Engineer: The target is a putative pyridoxamine 5'-phosphate oxidase domain-containing protein from Microlunatus: MTAHDYWLAMSRGAKIVELDRAESLRLLAAKKVGRLAFVHDGAPTVMPMNFTLAGDRIVFRTLAHGSGARAVDNPVAFEVDDIDDFLEAGWSVVVNGTAELLTEEELNQLREHAPEPWAEGPRTLFIAIPMDQVSGRQLVPR

The starting nanobody, numbered sequentially along its chain, is: QVQLVETGGGLVQPGGSLRLSCTASGFSISIFAMTWYRQAPGKQRELVAVILADGDETNYTDSVRGRFTISRDNTKNMVYLQMNSLKPEDTAVYYCNVQGSSSWGQGTQVTVSS

Predicted starting complex, target first:
Amino acid sequence: MTAHDYWLAMSRGAKIVELDRAESLRLLAAKKVGRLAFVHDGAPTVMPMNFTLAGDRIVFRTLAHGSGARAVDNPVAFEVDDIDDFLEAGWSVVVNGTAELLTEEELNQLREHAPEPWAEGPRTLFIAIPMDQVSGRQLVPR
Amino acid sequence: QVQLVETGGGLVQPGGSLRLSCTASGFSISIFAMTWYRQAPGKQRELVAVILADGDETNYTDSVRGRFTISRDNTKNMVYLQMNSLKPEDTAVYYCNVQGSSSWGQGTQVTVSS
């Protein structure tokens, strides 16, 4: 059995259920870290990011000269999950959107009550992803 | 400074109701998703409800759906949790928070007992 065949056999035992927006948002709200997917220098890139839900958008920070800054004004995906490989159960939520810089007002609100690891450093950019396209999936054991 | 203060807890009989309030000071909640969590003795803190900034989108953990209602008043800088049809398993300290924050207030105790 090849590694590919093994992956197919494992997935056949689990049921995939699509989640509605409300359940997807609840699952997002319970987490603090996700993964930003974007294109950098012609290649797909994935980076873990601390995030918060502000202005009904996913908000994260990056260094102005870091690769994450390249996501601004471009299509991105943000993924959050909690999957137990042993039980073949869990969930994944993906938000697709265009990454945007925060406005000055939104930055002022974040400065007043940002999560602890969000403290500003020099040349920090705060980036948001609108939650217009939210897709949630749940793996349910058979 | 920056504070979230929970009030409105108490002792109530099964089937009763309570309304919890969360007052924010030192910052504005208006752009943040807000949450209620609860923690029973010897258990992990669990998410109970979430409300997005506009107040249009809410959701709840399964055990409270249909019984609890989260709401917000951004002009008063407050978040609420209306708890109806209370059960003994709802007994816990309840906390409000900004989604994603690791900073917790003192919470408010809810005890459901006959």

Analyst: Every structure and outcome here is a model's prediction, and none is a laboratory measurement.

Engineer: What happens with N to K at position 97, in CDR3?

Analyst: Predicted binding is reduced. The binder's N97 has no consistent contact with the target, yet with lysine the model cannot place the nanobody reliably. The contacts don't explain this, though a longer, charged side chain might disturb the base of the loop. The starting sequence remains the working design.

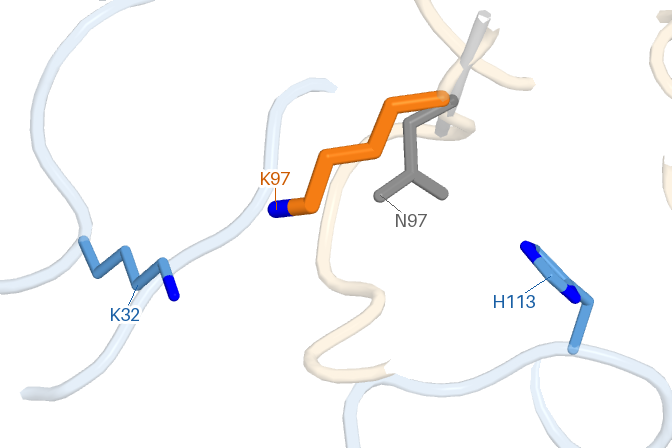
N to K at position 97, overlaid on the earlier pose near target K32 and H113, with the old side chain gray, the new one orange and target residues blue. Each close-up shows one of several predicted models, with close polar atoms joined by dashes; the discussion ignores those that don't recur across predictions.

Engineer: How about F to T at position 27 with S to Q at position 30, both in CDR1?

Analyst: That variant ranks lower. The binder's F27 rests against target H113, while its S30 makes no lasting contact. The variant's placement is uncertain. Losing the aromatic ring is a plausible cause, but the changes aren't separated.

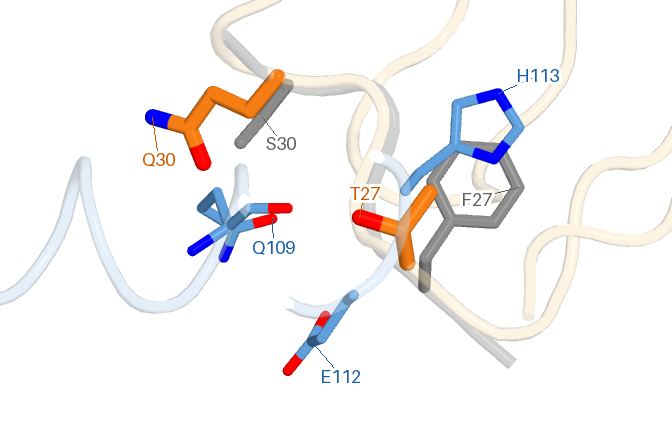
The changes at positions 27 and 30, overlaid on the earlier pose near target Q109, E112 and H113.

Engineer: And S to T at position 28 with N to R at position 59?

Analyst: By the model, it is less likely to bind. The binder's S28 has no stable contact, but N59 in CDR2 lies against a target helix at A22 and R26, hydrogen bonding to E23 and the A22 backbone. No dependable pose emerges. Arginine may be too long for that spot, and would bring positive charge near target R26.

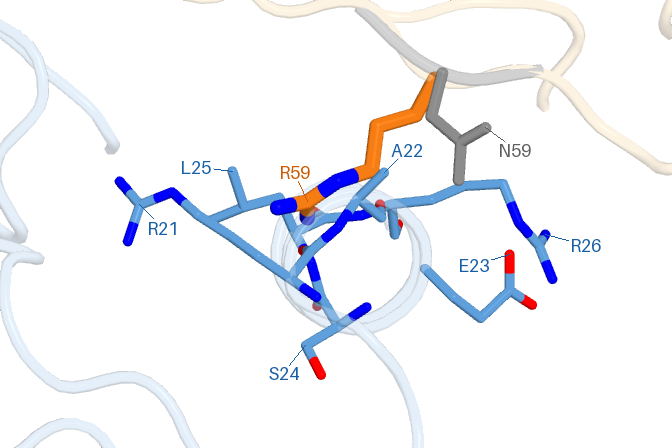
N to R at position 59, overlaid on the earlier pose beside target R21 through R26.

Engineer: What about A to K at position 33, T to R at position 58 and G to S at position 100?

Analyst: Together they reduce predicted binding. The binder's A33 nestles against target L53, and their backbones hydrogen bond. Its T58 has no regular partner, and G100 only grazes target K32. The model settles on no arrangement for the variant. Lysine could crowd the close backbone pairing, though any of the changes might contribute.

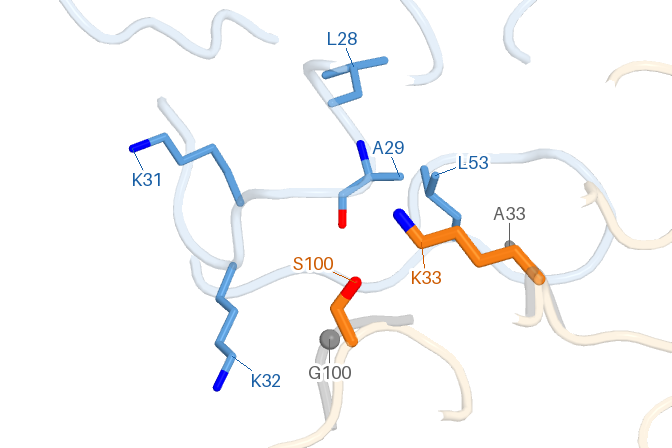
The changes at positions 33 and 100, overlaid on the earlier pose near target K31, K32 and L53.

Engineer: What does D to S at position 54 do, in CDR2?

Analyst: It improves predicted binding. The binder's aspartate sits close to target D56, putting negative charges side by side. Serine removes that charge and hydrogen bonds to the same residue, so a likely repulsion becomes an attraction. This is the only change, so it earns the credit and enters the working design.

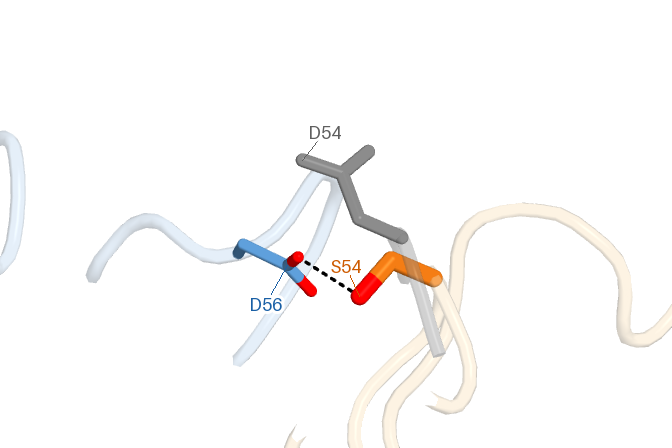
D to S at position 54, beside target D56.

Engineer: Suppose we take S to K at position 28 and I to L at position 31?

Analyst: Predicted binding is essentially unchanged. The binder's L31 does what isoleucine does, leaning on target Q109 and keeping the backbone hydrogen bond to G55. In the working design, binder S28 touches target H113, and lysine gives that up at no evident overall cost. Neither change is carried forward.

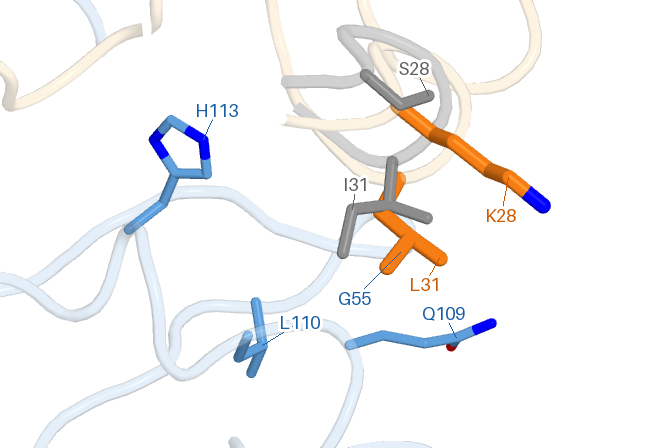
The changes at positions 28 and 31, with target G55, Q109, L110 and H113.

Engineer: How does S to Q at position 30 fare with G to Y at position 100?

Analyst: The pair ranks lower, with no trustworthy pose. The binder's S30 has no persistent contact, and G100 just brushes target K32. Tyrosine may need too much room or restrict a turn that glycine permits. However, both variants with Q30 and both replacing G100 rank lower, so neither position is cleared.

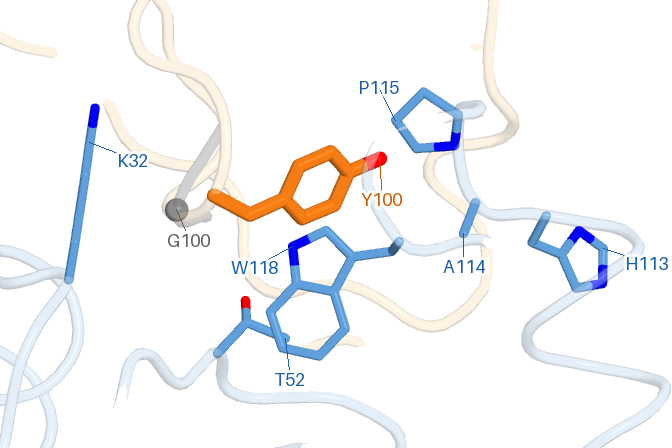
G to Y at position 100, with target K32, T52, P115 and W118.

Engineer: And I to N at position 31 with Q to F at position 99?

Analyst: Predicted binding falls sharply. The binder's Q99 fits against target A29, T52 and L53, hydrogen bonding to T52 and to the backbones of K31 and L53. Phenylalanine has no polar group to match the glutamine amide. Meanwhile, asparagine replaces the hydrophobic binder side chain resting on target Q109. The model finds no convincing placement, and either loss could matter.

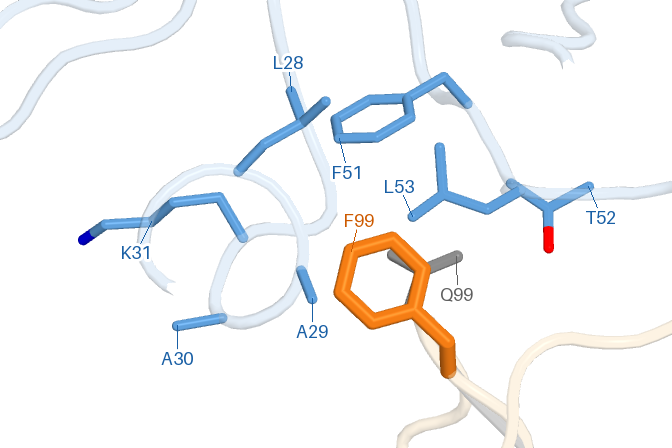
Q to F at position 99, overlaid on the earlier pose near target A29, K31, T52 and L53.

Engineer: What comes of L to M at position 52 and S to D at position 102?

Analyst: This variant is more likely to bind, by the model. The binder's L52 touches target D56, and the longer, flexible methionine also reaches target L53. In CDR3, a hydrogen bond from serine to target K32 gives way to a salt bridge and closer packing from aspartate. Both look helpful, although their shares are unknown, and both join the working design.

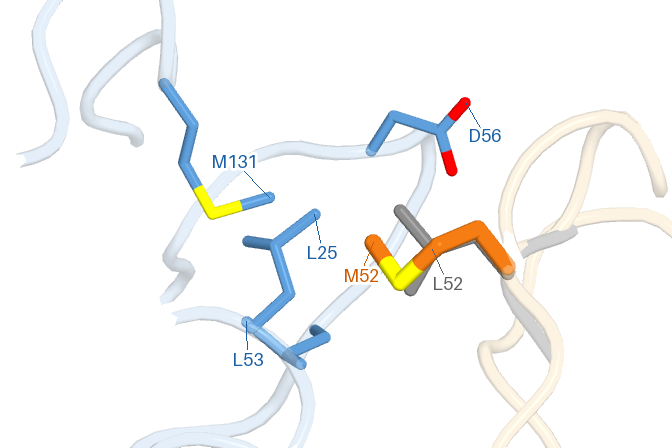
L to M at position 52, with target L25, L53, D56 and M131.

Engineer: What about T to K at position 58 with S to N at position 101?

Analyst: It ranks higher, and both changes are kept. The binder's T58 and S101 only skim target A22 and P115, respectively, and neither replacement has a stable contact. Elsewhere, binder E57 now rests on target L25, while binder F32 loses touch with A114. These shifts don't clearly explain the gain.

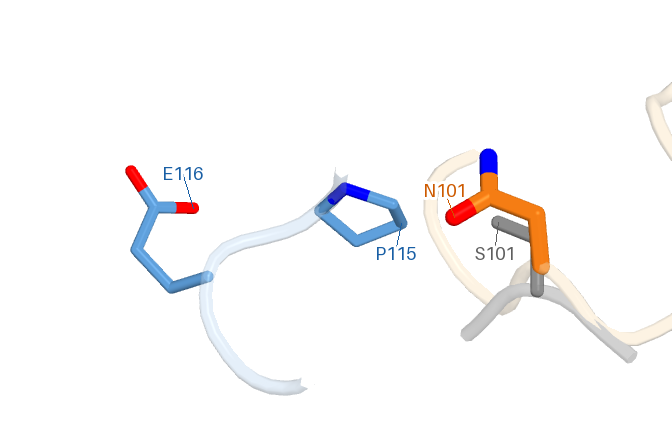
S to N at position 101, near target P115 and E116.

Engineer: How about S to T at position 28, F to Y at position 32 and D to K at position 56?

Analyst: Predicted binding improves, and all three enter the working design. The binder's S28 has no firm contact at this stage, whereas threonine lies against target H113 and hydrogen bonds to it. Binder F32 sits on target A54, L110 and H113. Tyrosine trades A54 for A114 and P115, and hydrogen bonds to the backbones of L110 and H113. Its hydroxyl seems suited to the end of that helix, where backbone groups often lack partners. Binder position 56 has no consistent contact either way, while framework L47 gains one with target A29. No single change can be credited.

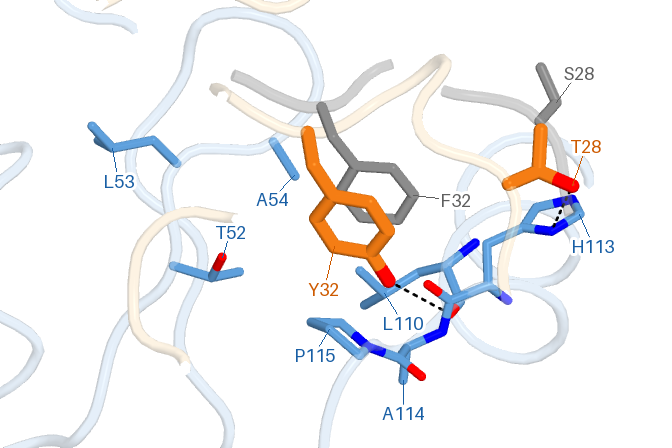
The changes at positions 28 and 32, with target L110, H113, A114 and P115.

Engineer: What if we go back, with T to S at position 28 and N to S at position 101?

Analyst: The variant ranks far lower and has no reliable pose. Serine lacks the methyl group that may hold binder T28 against target H113, and binder N101 has no direct partner to lose. The contacts don't account for so large a drop, since earlier designs bind the same site in the model with both serines.

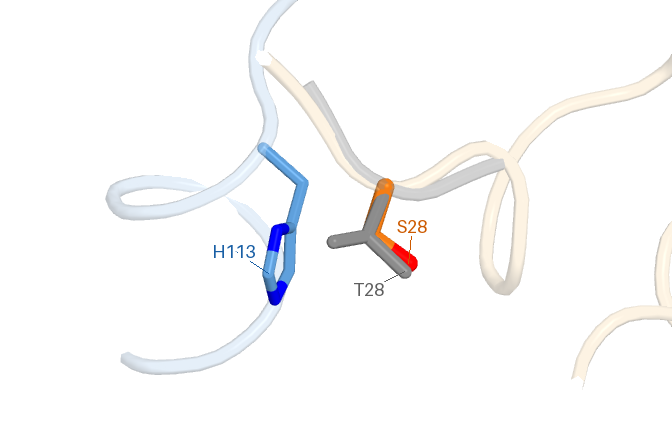
T to S at position 28, overlaid on the earlier pose beside target H113.

Engineer: And within CDR3, V to N at position 98, Q to E at position 99 and N to D at position 101?

Analyst: By the model, binding becomes much less likely. The binder's V98 offers a hydrophobic surface to target P115, which asparagine would match poorly. Glutamate keeps the shape of binder Q99 but cannot donate side-chain hydrogen bonds to the target backbone. Position 101 adds further negative charge where there is no established contact. With the placement uncertain, these remain inferences.

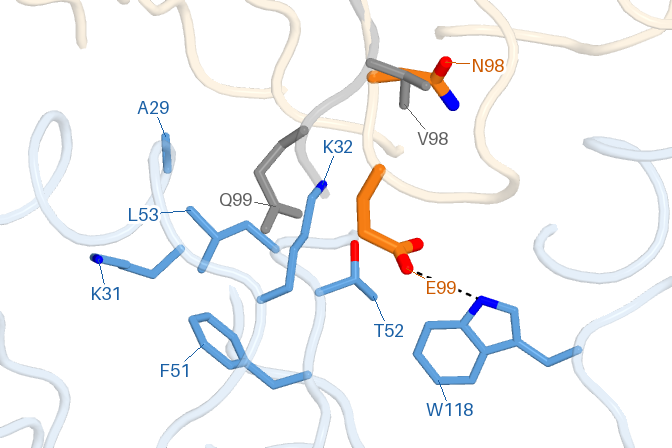
The changes at positions 98 and 99, with target A29, K31, T52 and L53.

Engineer: What follows from I to V at position 31, Y to H at position 32 and S to G at position 54?

Analyst: Predicted binding is greatly reduced, and no clear pose remains. Each change shortens a binder side chain that is in use. I31 now touches both target Q109 and L110, Y32 reaches the backbones of target L110 and H113, and S54 hydrogen bonds to target D56. The losses may add up, but none is isolated.

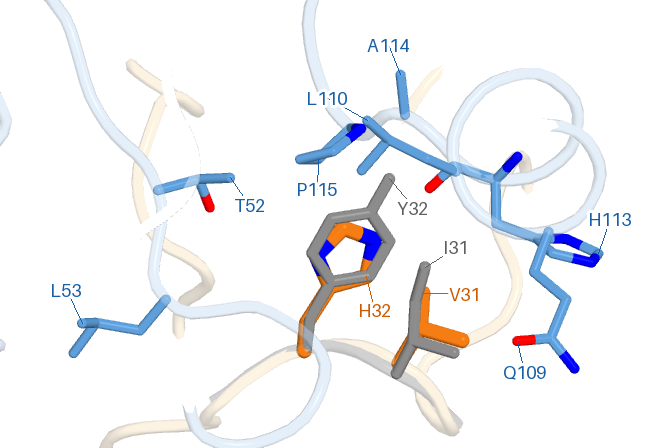
The changes at positions 31 and 32, overlaid on the earlier pose near target Q109, L110 and H113.

Engineer: How about F to P at position 27, T to K at position 28 and D to N at position 102?

Analyst: That ranks much lower, and the model cannot position it with confidence. The binder's F27 now rests on target P115, T28 engages target H113, and D102 pairs with target K32. Proline removes the aromatic ring and constrains the loop, while asparagine cannot form the salt bridge. K28 appears earlier in a variant with no net loss, so it isn't necessarily the cause.

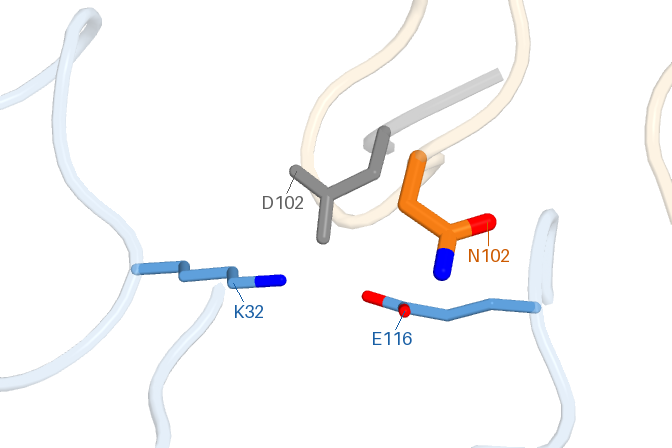
D to N at position 102, overlaid on the earlier pose near target K32 and E116.

Engineer: What does V to L at position 50 do, in CDR2?

Analyst: It reduces predicted binding. The binder's valine sits on target R26 and A29, whereas leucine sits on L25 and A29. Binder N59 loses its hydrogen bonds to target E23 and the A22 backbone, and binder Y32 no longer packs against H113. The extra carbon seems to nudge the nanobody out of its fit along the helix.

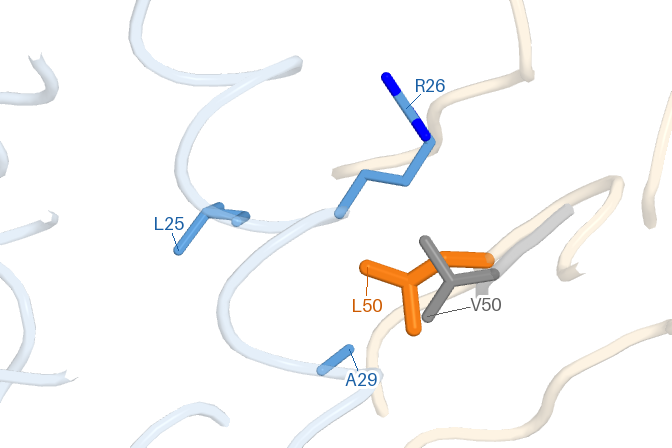
V to L at position 50, with target L25, R26 and A29.

Engineer: And T to S at position 28, Y to F at position 32 and K to T at position 58?

Analyst: These reversions rank far lower. The binder's S28 still touches target H113, and F32 still covers L110, H113, A114 and P115, but both lose their hydrogen bonds. T58 lightly meets target A22, and binder L47 loses A29. With most packing preserved, the missing hydrogen bonds are a likely explanation, though the changes act together.

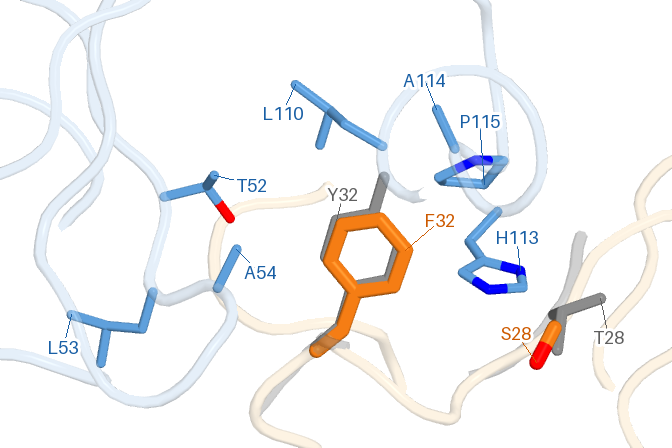
The changes at positions 28 and 32, with target A54, L110, H113, A114 and P115.

Engineer: Which design is best overall?

Analyst: The working design, carrying T28, Y32, M52, S54, K56, K58, N101 and D102. It ranks far above the start, and its predicted interface is confident: QVQLVETGGGLVQPGGSLRLSCTASGFTISIYAMTWYRQAPGKQRELVAVIMASGKEKNYTDSVRGRFTISRDNTKNMVYLQMNSLKPEDTAVYYCNVQGNDSWGQGTQVTVSS

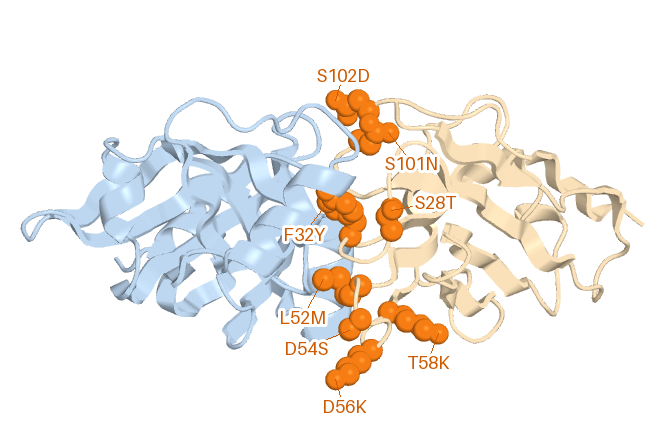
The final complex, with the target pale blue, the binder pale orange and side chains that differ from the start as orange spheres.

Engineer: What does this target want from a binder?

Analyst: The predictions favor a core of backbone hydrogen bonds, from binder I31 and a small A33 to target G55 and L53, with glutamine at 99 bonding around target T52. Against target L110 through P115, they favor threonine at 28 and tyrosine at 32, supported by hydrophobic side chains at 27, 31 and 98. Along target R21 through A30, the preferred design has a compact valine at 50, asparagine at 59, and salt bridges from binder E57 and R65 to target R21 and E23. It also places methionine at 52 by target L53, neutral serine at 54 by target D56, and aspartate at 102 by target K32.

The clearest things to avoid are an acid at 54, leucine at 50 and lysine at 97. Replacing Q99, enlarging A33 or G100, and trimming the CDR1 contacts also look unfavorable, although that evidence comes only from combined changes.